User: A leucine sits on a helix of this polyketide cyclase from Actinomycetes, between an arginine and a tyrosine. How does a 63-residue minibinder meet it?

The target: MKYQVDVEATVEADVQAVWWAWSDFDRFAEWDPREEESKLDGPFEVGSTGWSKQRGYGRNRITLTAVAEGERWEATTPLPGGRLVIDHRMTDVGDGRVRLAKTYTAHGPLSVAFRLYYARRIRREIGPSFAALAAEARRLAAVAQ

The starting binder: VSEALVEVLRQMGFDVSDPEEALRRFAERADVDSLEEAERLLEEYDREAGDTIPEILAFFREN

The two are predicted to dock like this:
């Protein structure tokens, strides 16, 4: 059993600054309206583990399973009934704009509960979250000049 | 709708006093294209999840 949700938007931000914001894992709750708490127990590299607590459901252990600076990163979470894999991508499309994308893949029987409760929430909330990421990226770029 | 699937729908929080309506609401909520597909999905879920259904549901529910 498997279910996948793809979401994307193009935003006004520098791709390098998007990477700065997304790779600063401990600070997600400062700008992402979906995050309550986040902590990575090591560097932002493949194999590092940590945890995340999002609004409306439980605290989860995560493992970074892919990291390509300025391009993509992947977090994998074992959950009751399978696992959730979240791939994060950014693409410089020119003119001060970046295409942001996320792919959520729920593996195993957990995918039915994911379809029922979480997929609609992701589709509804991802636009605001991408806008918040873009705003944080623009703030970071302004500081760096 | 089989007695097994009625119990799965009940665990998910659907009102199963009318089992066909419960299945219809599940199909809508889970974005499933047909009642036949919804039944197949629930049958596979029941078979693969077994006794873990309550733990799966508890994780995704806001309480």

Model: That is the target's Leu116, and the binder surrounds it with Met12, Phe14, Phe26 and Arg29. The binder's third helix lies against target Met1, Pro109, Val112 and Arg115. From its fourth helix, Phe59 reaches toward target Asn60 and Leu79, while Phe60 meets Leu110, Ala113, Phe114, Tyr117 and Tyr118. All structures and binding changes here come from prediction, with nothing measured.

User: Each round tries a swap on the template, the best design so far. What does D31W do, in the loop after the binder's second helix?

Model: Computed binding goes up, and D31W enters the template. Asp31 offers only a backbone hydrogen bond to target Arg115. Trp31 keeps it and also rests against target Arg120 and Arg123, while binder Ala30 gains side-chain contact with Arg115. A broad aromatic ring can lie along an arginine's chain and flat charged tip, which plausibly explains the gain.

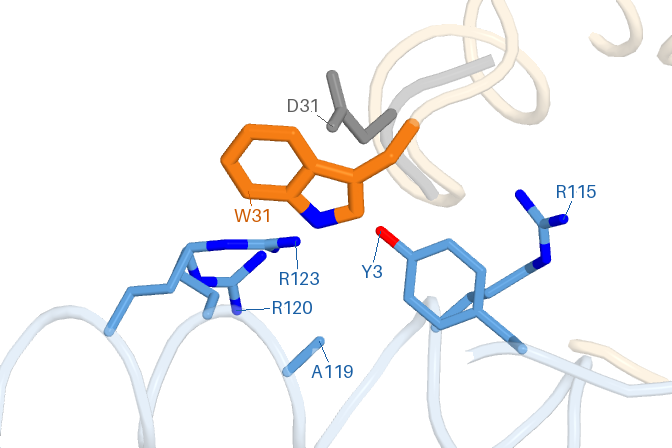
D31W near target Arg115, Arg120 and Arg123, with the old side chain gray, the new one orange and target residues blue. In every panel, a dashed line is a polar contact in that particular model; the description keeps to bonds found in a majority of the models.

User: What about V1M, at the binder's N-terminus?

Model: It ranks far worse. Val1 has no lasting contact with the target, yet with the longer, more flexible methionine the binder can no longer be placed reliably. The contacts don't explain this.

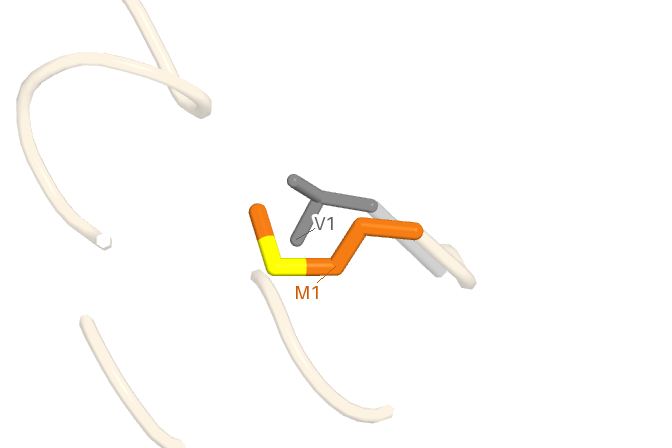
V1M laid onto the template's pose, with no target residue near enough to draw.

User: And A58R, in the fourth helix?

Model: Computed binding drops sharply, and the complex becomes uncertain. Binder Ala58 makes no regular target contact, so there is no direct one to lose. A long, charged side chain might disturb the helix carrying Phe59 and Phe60, but that is a guess.

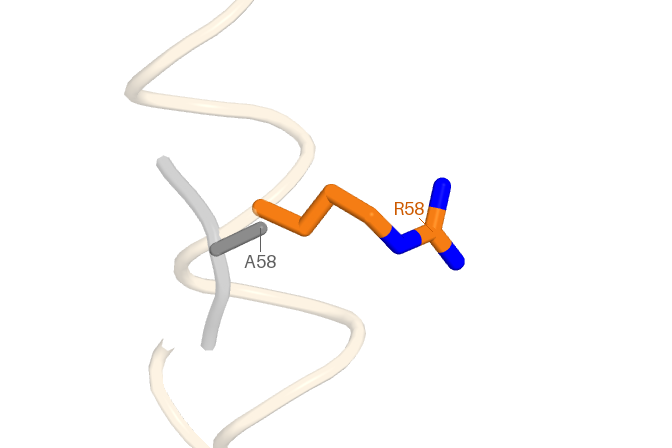
A58R, with no target residue close enough to appear.

User: R29E reverses a charge in the second helix. How does it fare?

Model: Far worse than the template. Binder Arg29 sits near the like charge of target Arg120, and Glu29 turns that into a salt bridge. However, three contacts disappear elsewhere: binder Phe26 with target Leu116, Phe59 with Gly58, and Phe60 with Tyr57. The new charge pair apparently cannot make up for the looser fit, so the template keeps Arg29.

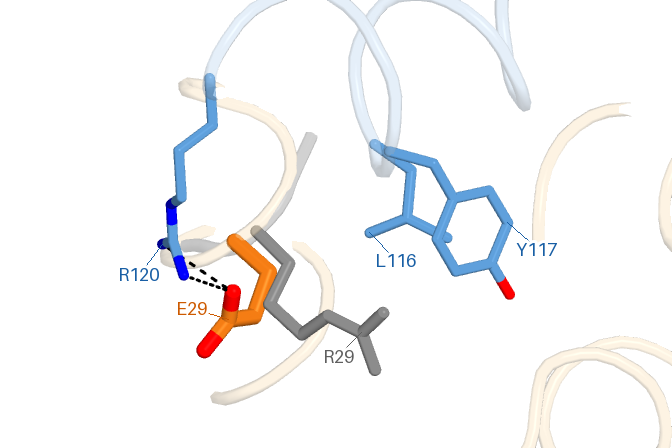
R29E beside target Leu116, Tyr117 and Arg120.

User: What happens with I53V, in the fourth helix?

Model: Computed binding goes down. Neither isoleucine nor valine holds a contact with the target here, but binder Phe59 loses target Gly58 and Asn60, and Phe60 loses Tyr57. The extra carbon of Ile53 may help position the helix that presents those rings.

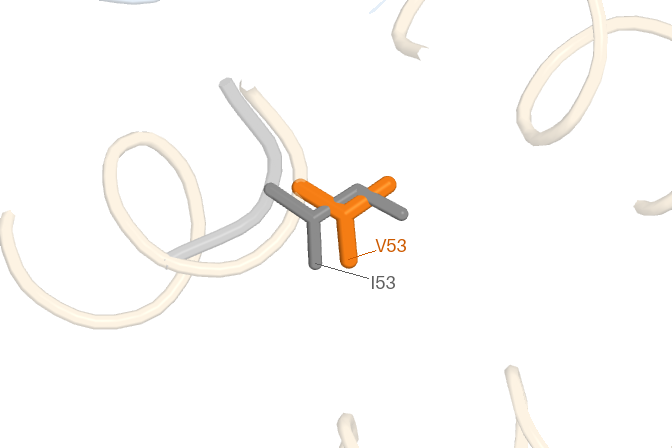
I53V, with no target residue within drawing range.

User: How does E44K do in the third helix?

Model: This swap ranks far worse. Binder Glu44 touches target Met1 and hydrogen-bonds to its backbone, whereas the lysine variant has no dependable docked arrangement. An acid probably suits the positively charged start of the target chain, which lysine would repel.

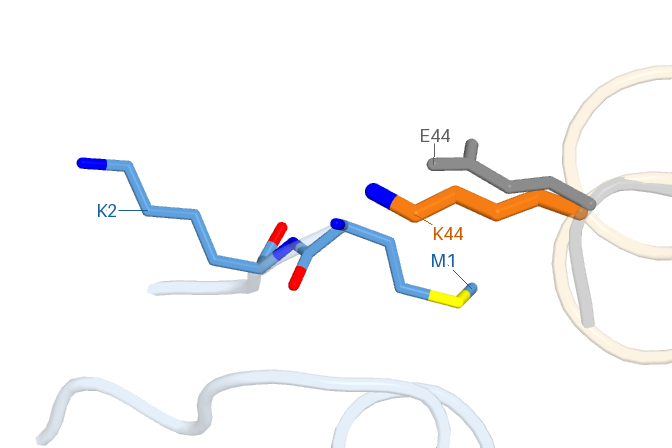
E44K laid onto the template's pose, near target Met1 and Lys2.

User: What comes of F59S, in the fourth helix?

Model: A large fall in computed binding. Binder Phe59 spreads across target Gly58, Asn60 and Leu79, and with serine the prediction fails to settle on a complex. A small polar side chain likely leaves bare the surface that the ring covers.

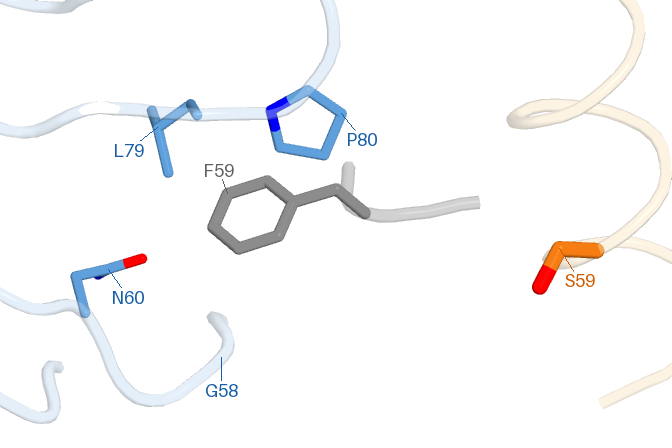
F59S laid onto the template's pose, by target Gly58, Asn60, Leu79 and Pro80.

User: And A49M, in the third helix?

Model: The design ranks far worse. The methyl group of binder Ala49 sits against target Pro109, and methionine leaves the binder's placement in doubt. Both side chains are nonpolar, so a lack of room is the likelier cause.

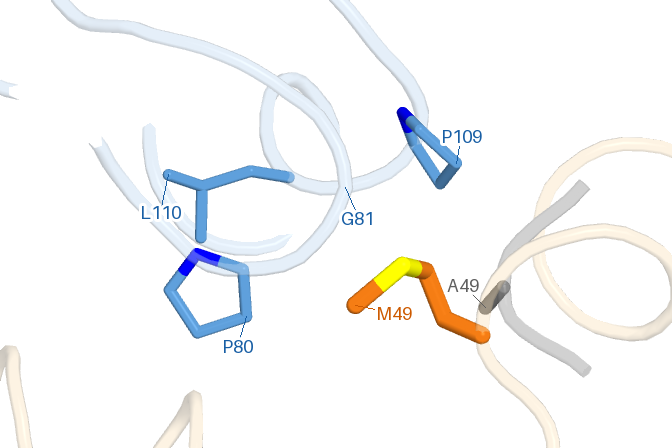
A49M near target Pro80, Gly81, Pro109 and Leu110.

User: E48R reverses the charge one position earlier. What changes?

Model: Computed binding stays about level, and the template is unchanged. Arg48 leans on target Met1 and Pro109 just as Glu48 does, suggesting that the carbon stretch of the side chain matters more here than its charge. Binder Ala30 loses its side-chain contact with target Arg115, and Arg61 its hydrogen bond to Tyr117, at no clear net cost.

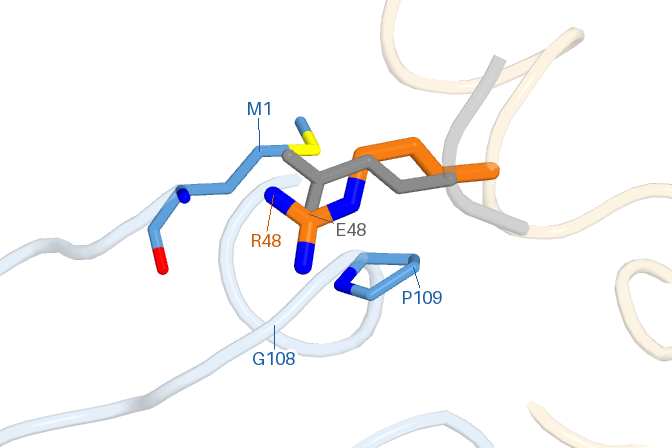
E48R beside target Met1, Gly108 and Pro109.

User: What does F60W do, in the fourth helix?

Model: It sends computed binding down steeply. Binder Phe60 nestles among target Tyr57, Leu110, Ala113, Phe114, Tyr117 and Tyr118, while the tryptophan variant yields no trustworthy complex. This hydrophobic pocket seems to fit a single ring, and may not accept a wider double ring with a polar NH.

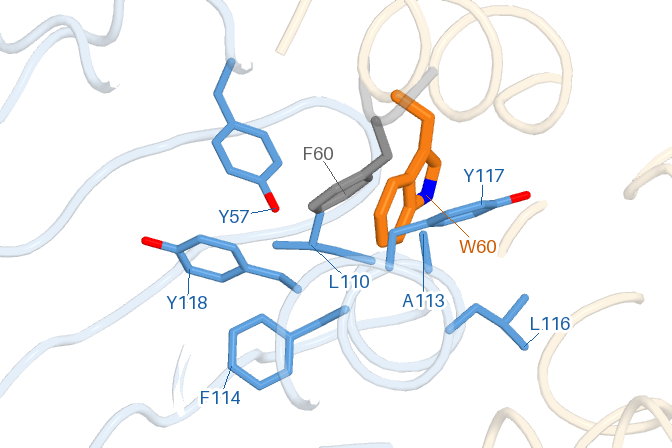
F60W laid onto the template's pose, among target Tyr57, Leu110, Ala113, Phe114, Tyr117 and Tyr118.

User: Back in the third helix, how does A49L compare with the template?

Model: It ranks worse, though by less than A49M. Leu49 keeps alanine's contact with target Pro109 and adds Met1 and Val112. Elsewhere, binder Tyr45 gains target Met1, Ile56 gains Leu110, and Leu57 gains Ala113. But binder Phe26 and Leu41 both lose Val112, and Trp31 loses Arg120. The added bulk seems to shift the binder, and both swaps at this position suggest that a small side chain fits better.

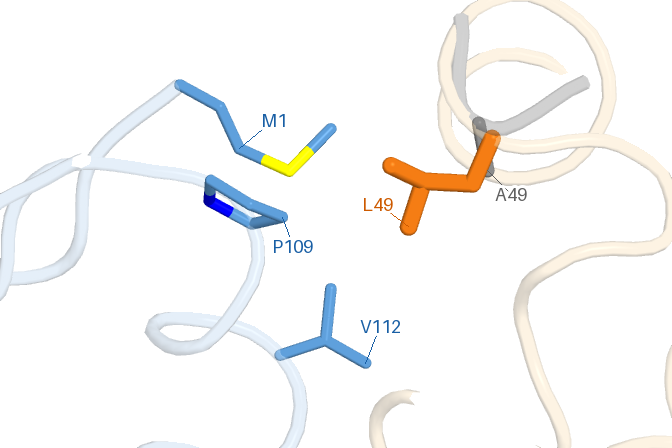
A49L near target Met1, Pro109 and Val112, with the old binder laid onto the new pose.

User: What about V32R, in the loop beside Trp31?

Model: Computed binding goes far down. Binder Val32 only grazes target Arg115, and with arginine no convincing placement emerges. Adding positive charge near target Arg115, Arg120 and Arg123 could cause repulsion, though the uncertain structure cannot confirm that.

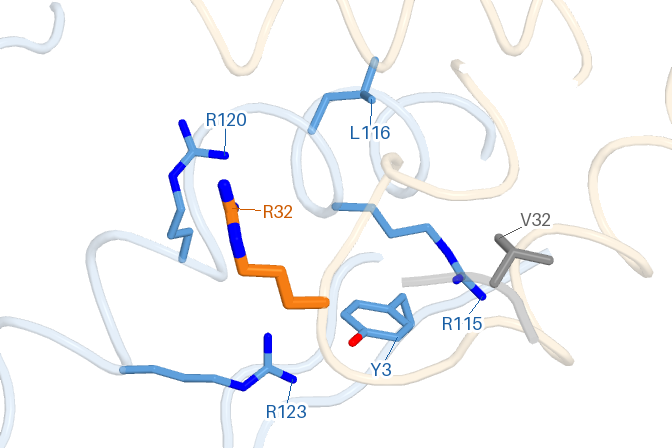
V32R laid onto the template's pose, near target Tyr3, Arg115, Leu116, Arg120 and Arg123.

User: And N63V, at the binder's C-terminus?

Model: That ranks far worse. Binder Asn63 lies against target Gly56 in a loop, and the valine variant cannot be docked with confidence. Losing the polar amide could matter, as could branching close to the backbone.

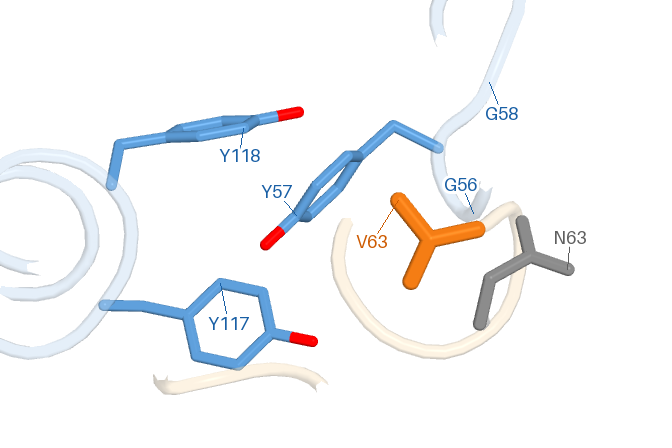
N63V near target Gly56, Tyr57, Gly58, Tyr117 and Tyr118.

User: N63T puts a polar side chain at the same spot. What is the result?

Model: Computed binding again falls a long way. Asparagine's contact with target Gly56 gives way to an unresolved complex, so a hydroxyl is no substitute. Threonine and valine both branch at the first side-chain carbon and both lack the amide, so these rounds cannot separate the two explanations.

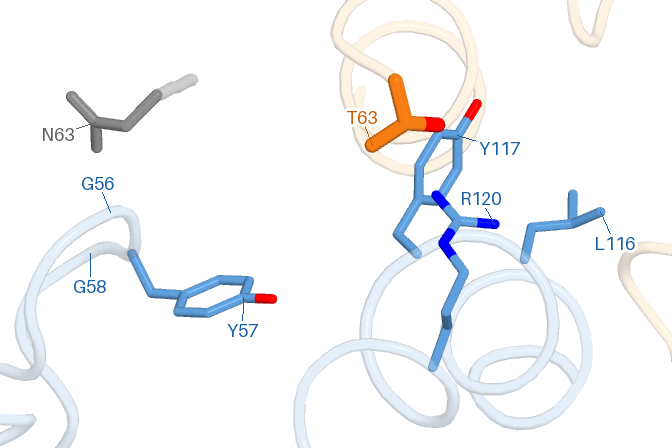
N63T laid onto the template's pose, near target Gly56, Tyr57, Gly58, Leu116, Tyr117 and Arg120.

User: How does R61W fare, just past the fourth helix?

Model: It ranks well below the template, a large loss. Binder Arg61 lies along target Tyr117 and hydrogen-bonds to it, while tryptophan leaves the docking unclear. That bond also disappears with E48R at little cost, so the stiff, bulky ring or the lost charge may be the greater problem.

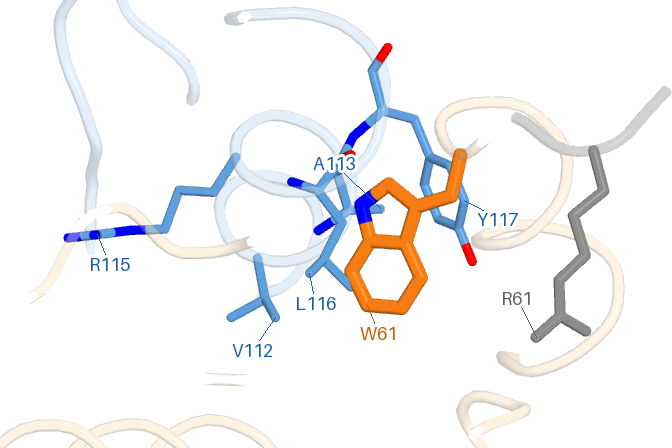
R61W laid onto the template's pose, near target Val112, Ala113, Arg115, Leu116 and Tyr117.

User: What does F26W do in the second helix?

Model: Computed binding declines heavily. Binder Phe26 spans target Val112 and Leu116, one helical turn apart, and the tryptophan variant has no secure position on the target. The larger ring probably crowds this hydrophobic patch or the binder's own core.

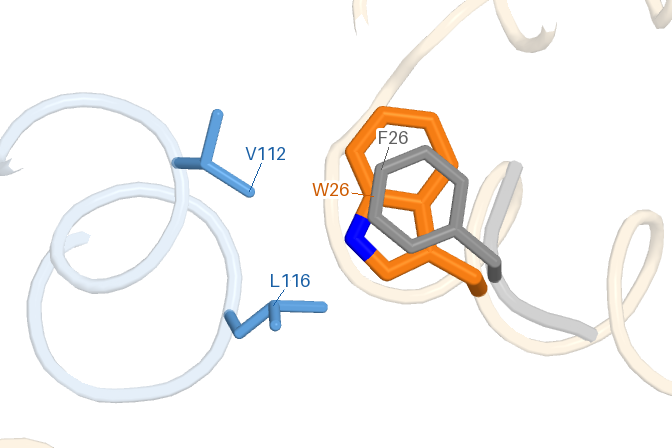
F26W laid onto the template's pose, by target Val112 and Leu116.

User: And Y45F, in the third helix?

Model: It ranks far better and joins D31W in the template. Phe45 covers target Pro109 and Val112, just as Tyr45 does. Binder Ala30 gains target Leu116, while Trp31 loses Arg120, Phe59 loses Gly58 and Phe60 loses Tyr57. Those shifts don't explain so large a gain. More likely, tyrosine's hydroxyl is costly to bury against two nonpolar side chains, and phenylalanine keeps the ring without that cost.

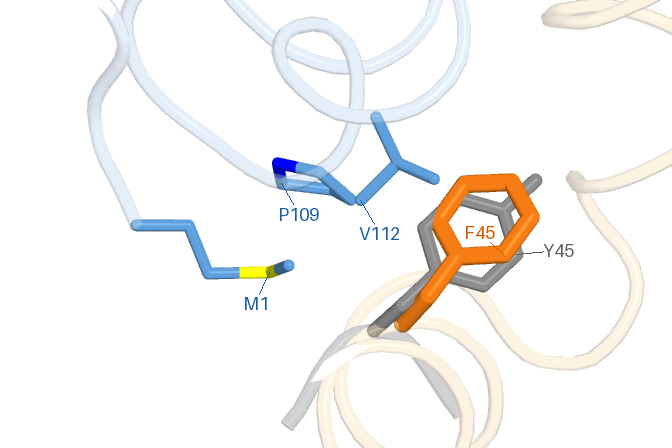
Y45F beside target Met1, Pro109 and Val112.

User: Which design comes out best overall?

Model: The one carrying D31W and Y45F. It ranks far better than the start, and its interface is predicted with confidence.

Its sequence: VSEALVEVLRQMGFDVSDPEEALRRFAERAWVDSLEEAERLLEEFDREAGDTIPEILAFFREN

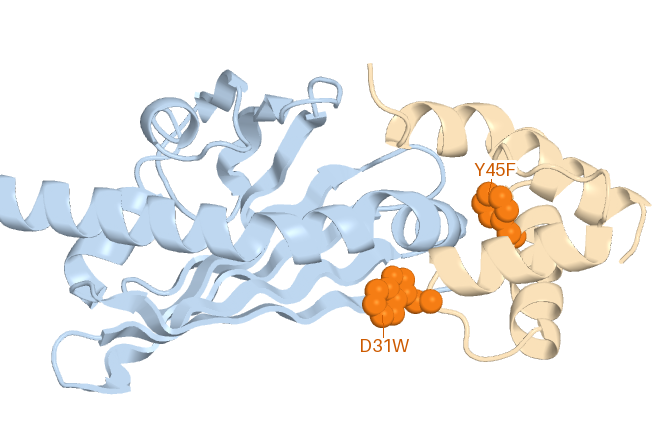
The whole final complex, with the target pale blue, the binder pale orange and the side chains at D31W and Y45F as orange spheres.

User: So what does this target want from a binder?

Model: The predictions favor close-fitting nonpolar cover along the target helix from Pro109 to Tyr118. Binder Phe45 and a small Ala49 suit Pro109, and Phe26, Leu41 and Phe45 share Val112. Met12, Phe14, Phe26, Arg29 and Ala30 enclose Leu116. Phe60 fills the pocket of Leu110, Ala113, Phe114, Tyr117 and Tyr118, while Ile56 and Phe59 cover the neighboring loop around Pro80.

At the rim, they favor an aromatic Trp31 against target Arg123, with the backbone of binder residues 30 and 31 hydrogen-bonding to Arg115. Glu44 suits target Met1, whereas position 48 accepts either glutamate or arginine. Binder Glu62 also pairs with target Arg121 in the final model, though no swap tests it.

They disfavor tryptophan at binder positions 26, 60 and 61, bulk at 49, serine at 59, a hydroxyl on the ring at 45, added positive charge at 32 or 44, and valine or threonine at 63. Even Val1, Ile53 and Ala58, with no steady hold on the target, resist the swaps tried. And a new salt bridge or extra contact, as with R29E and A49L, can come with lower computed binding when the surrounding fit shifts.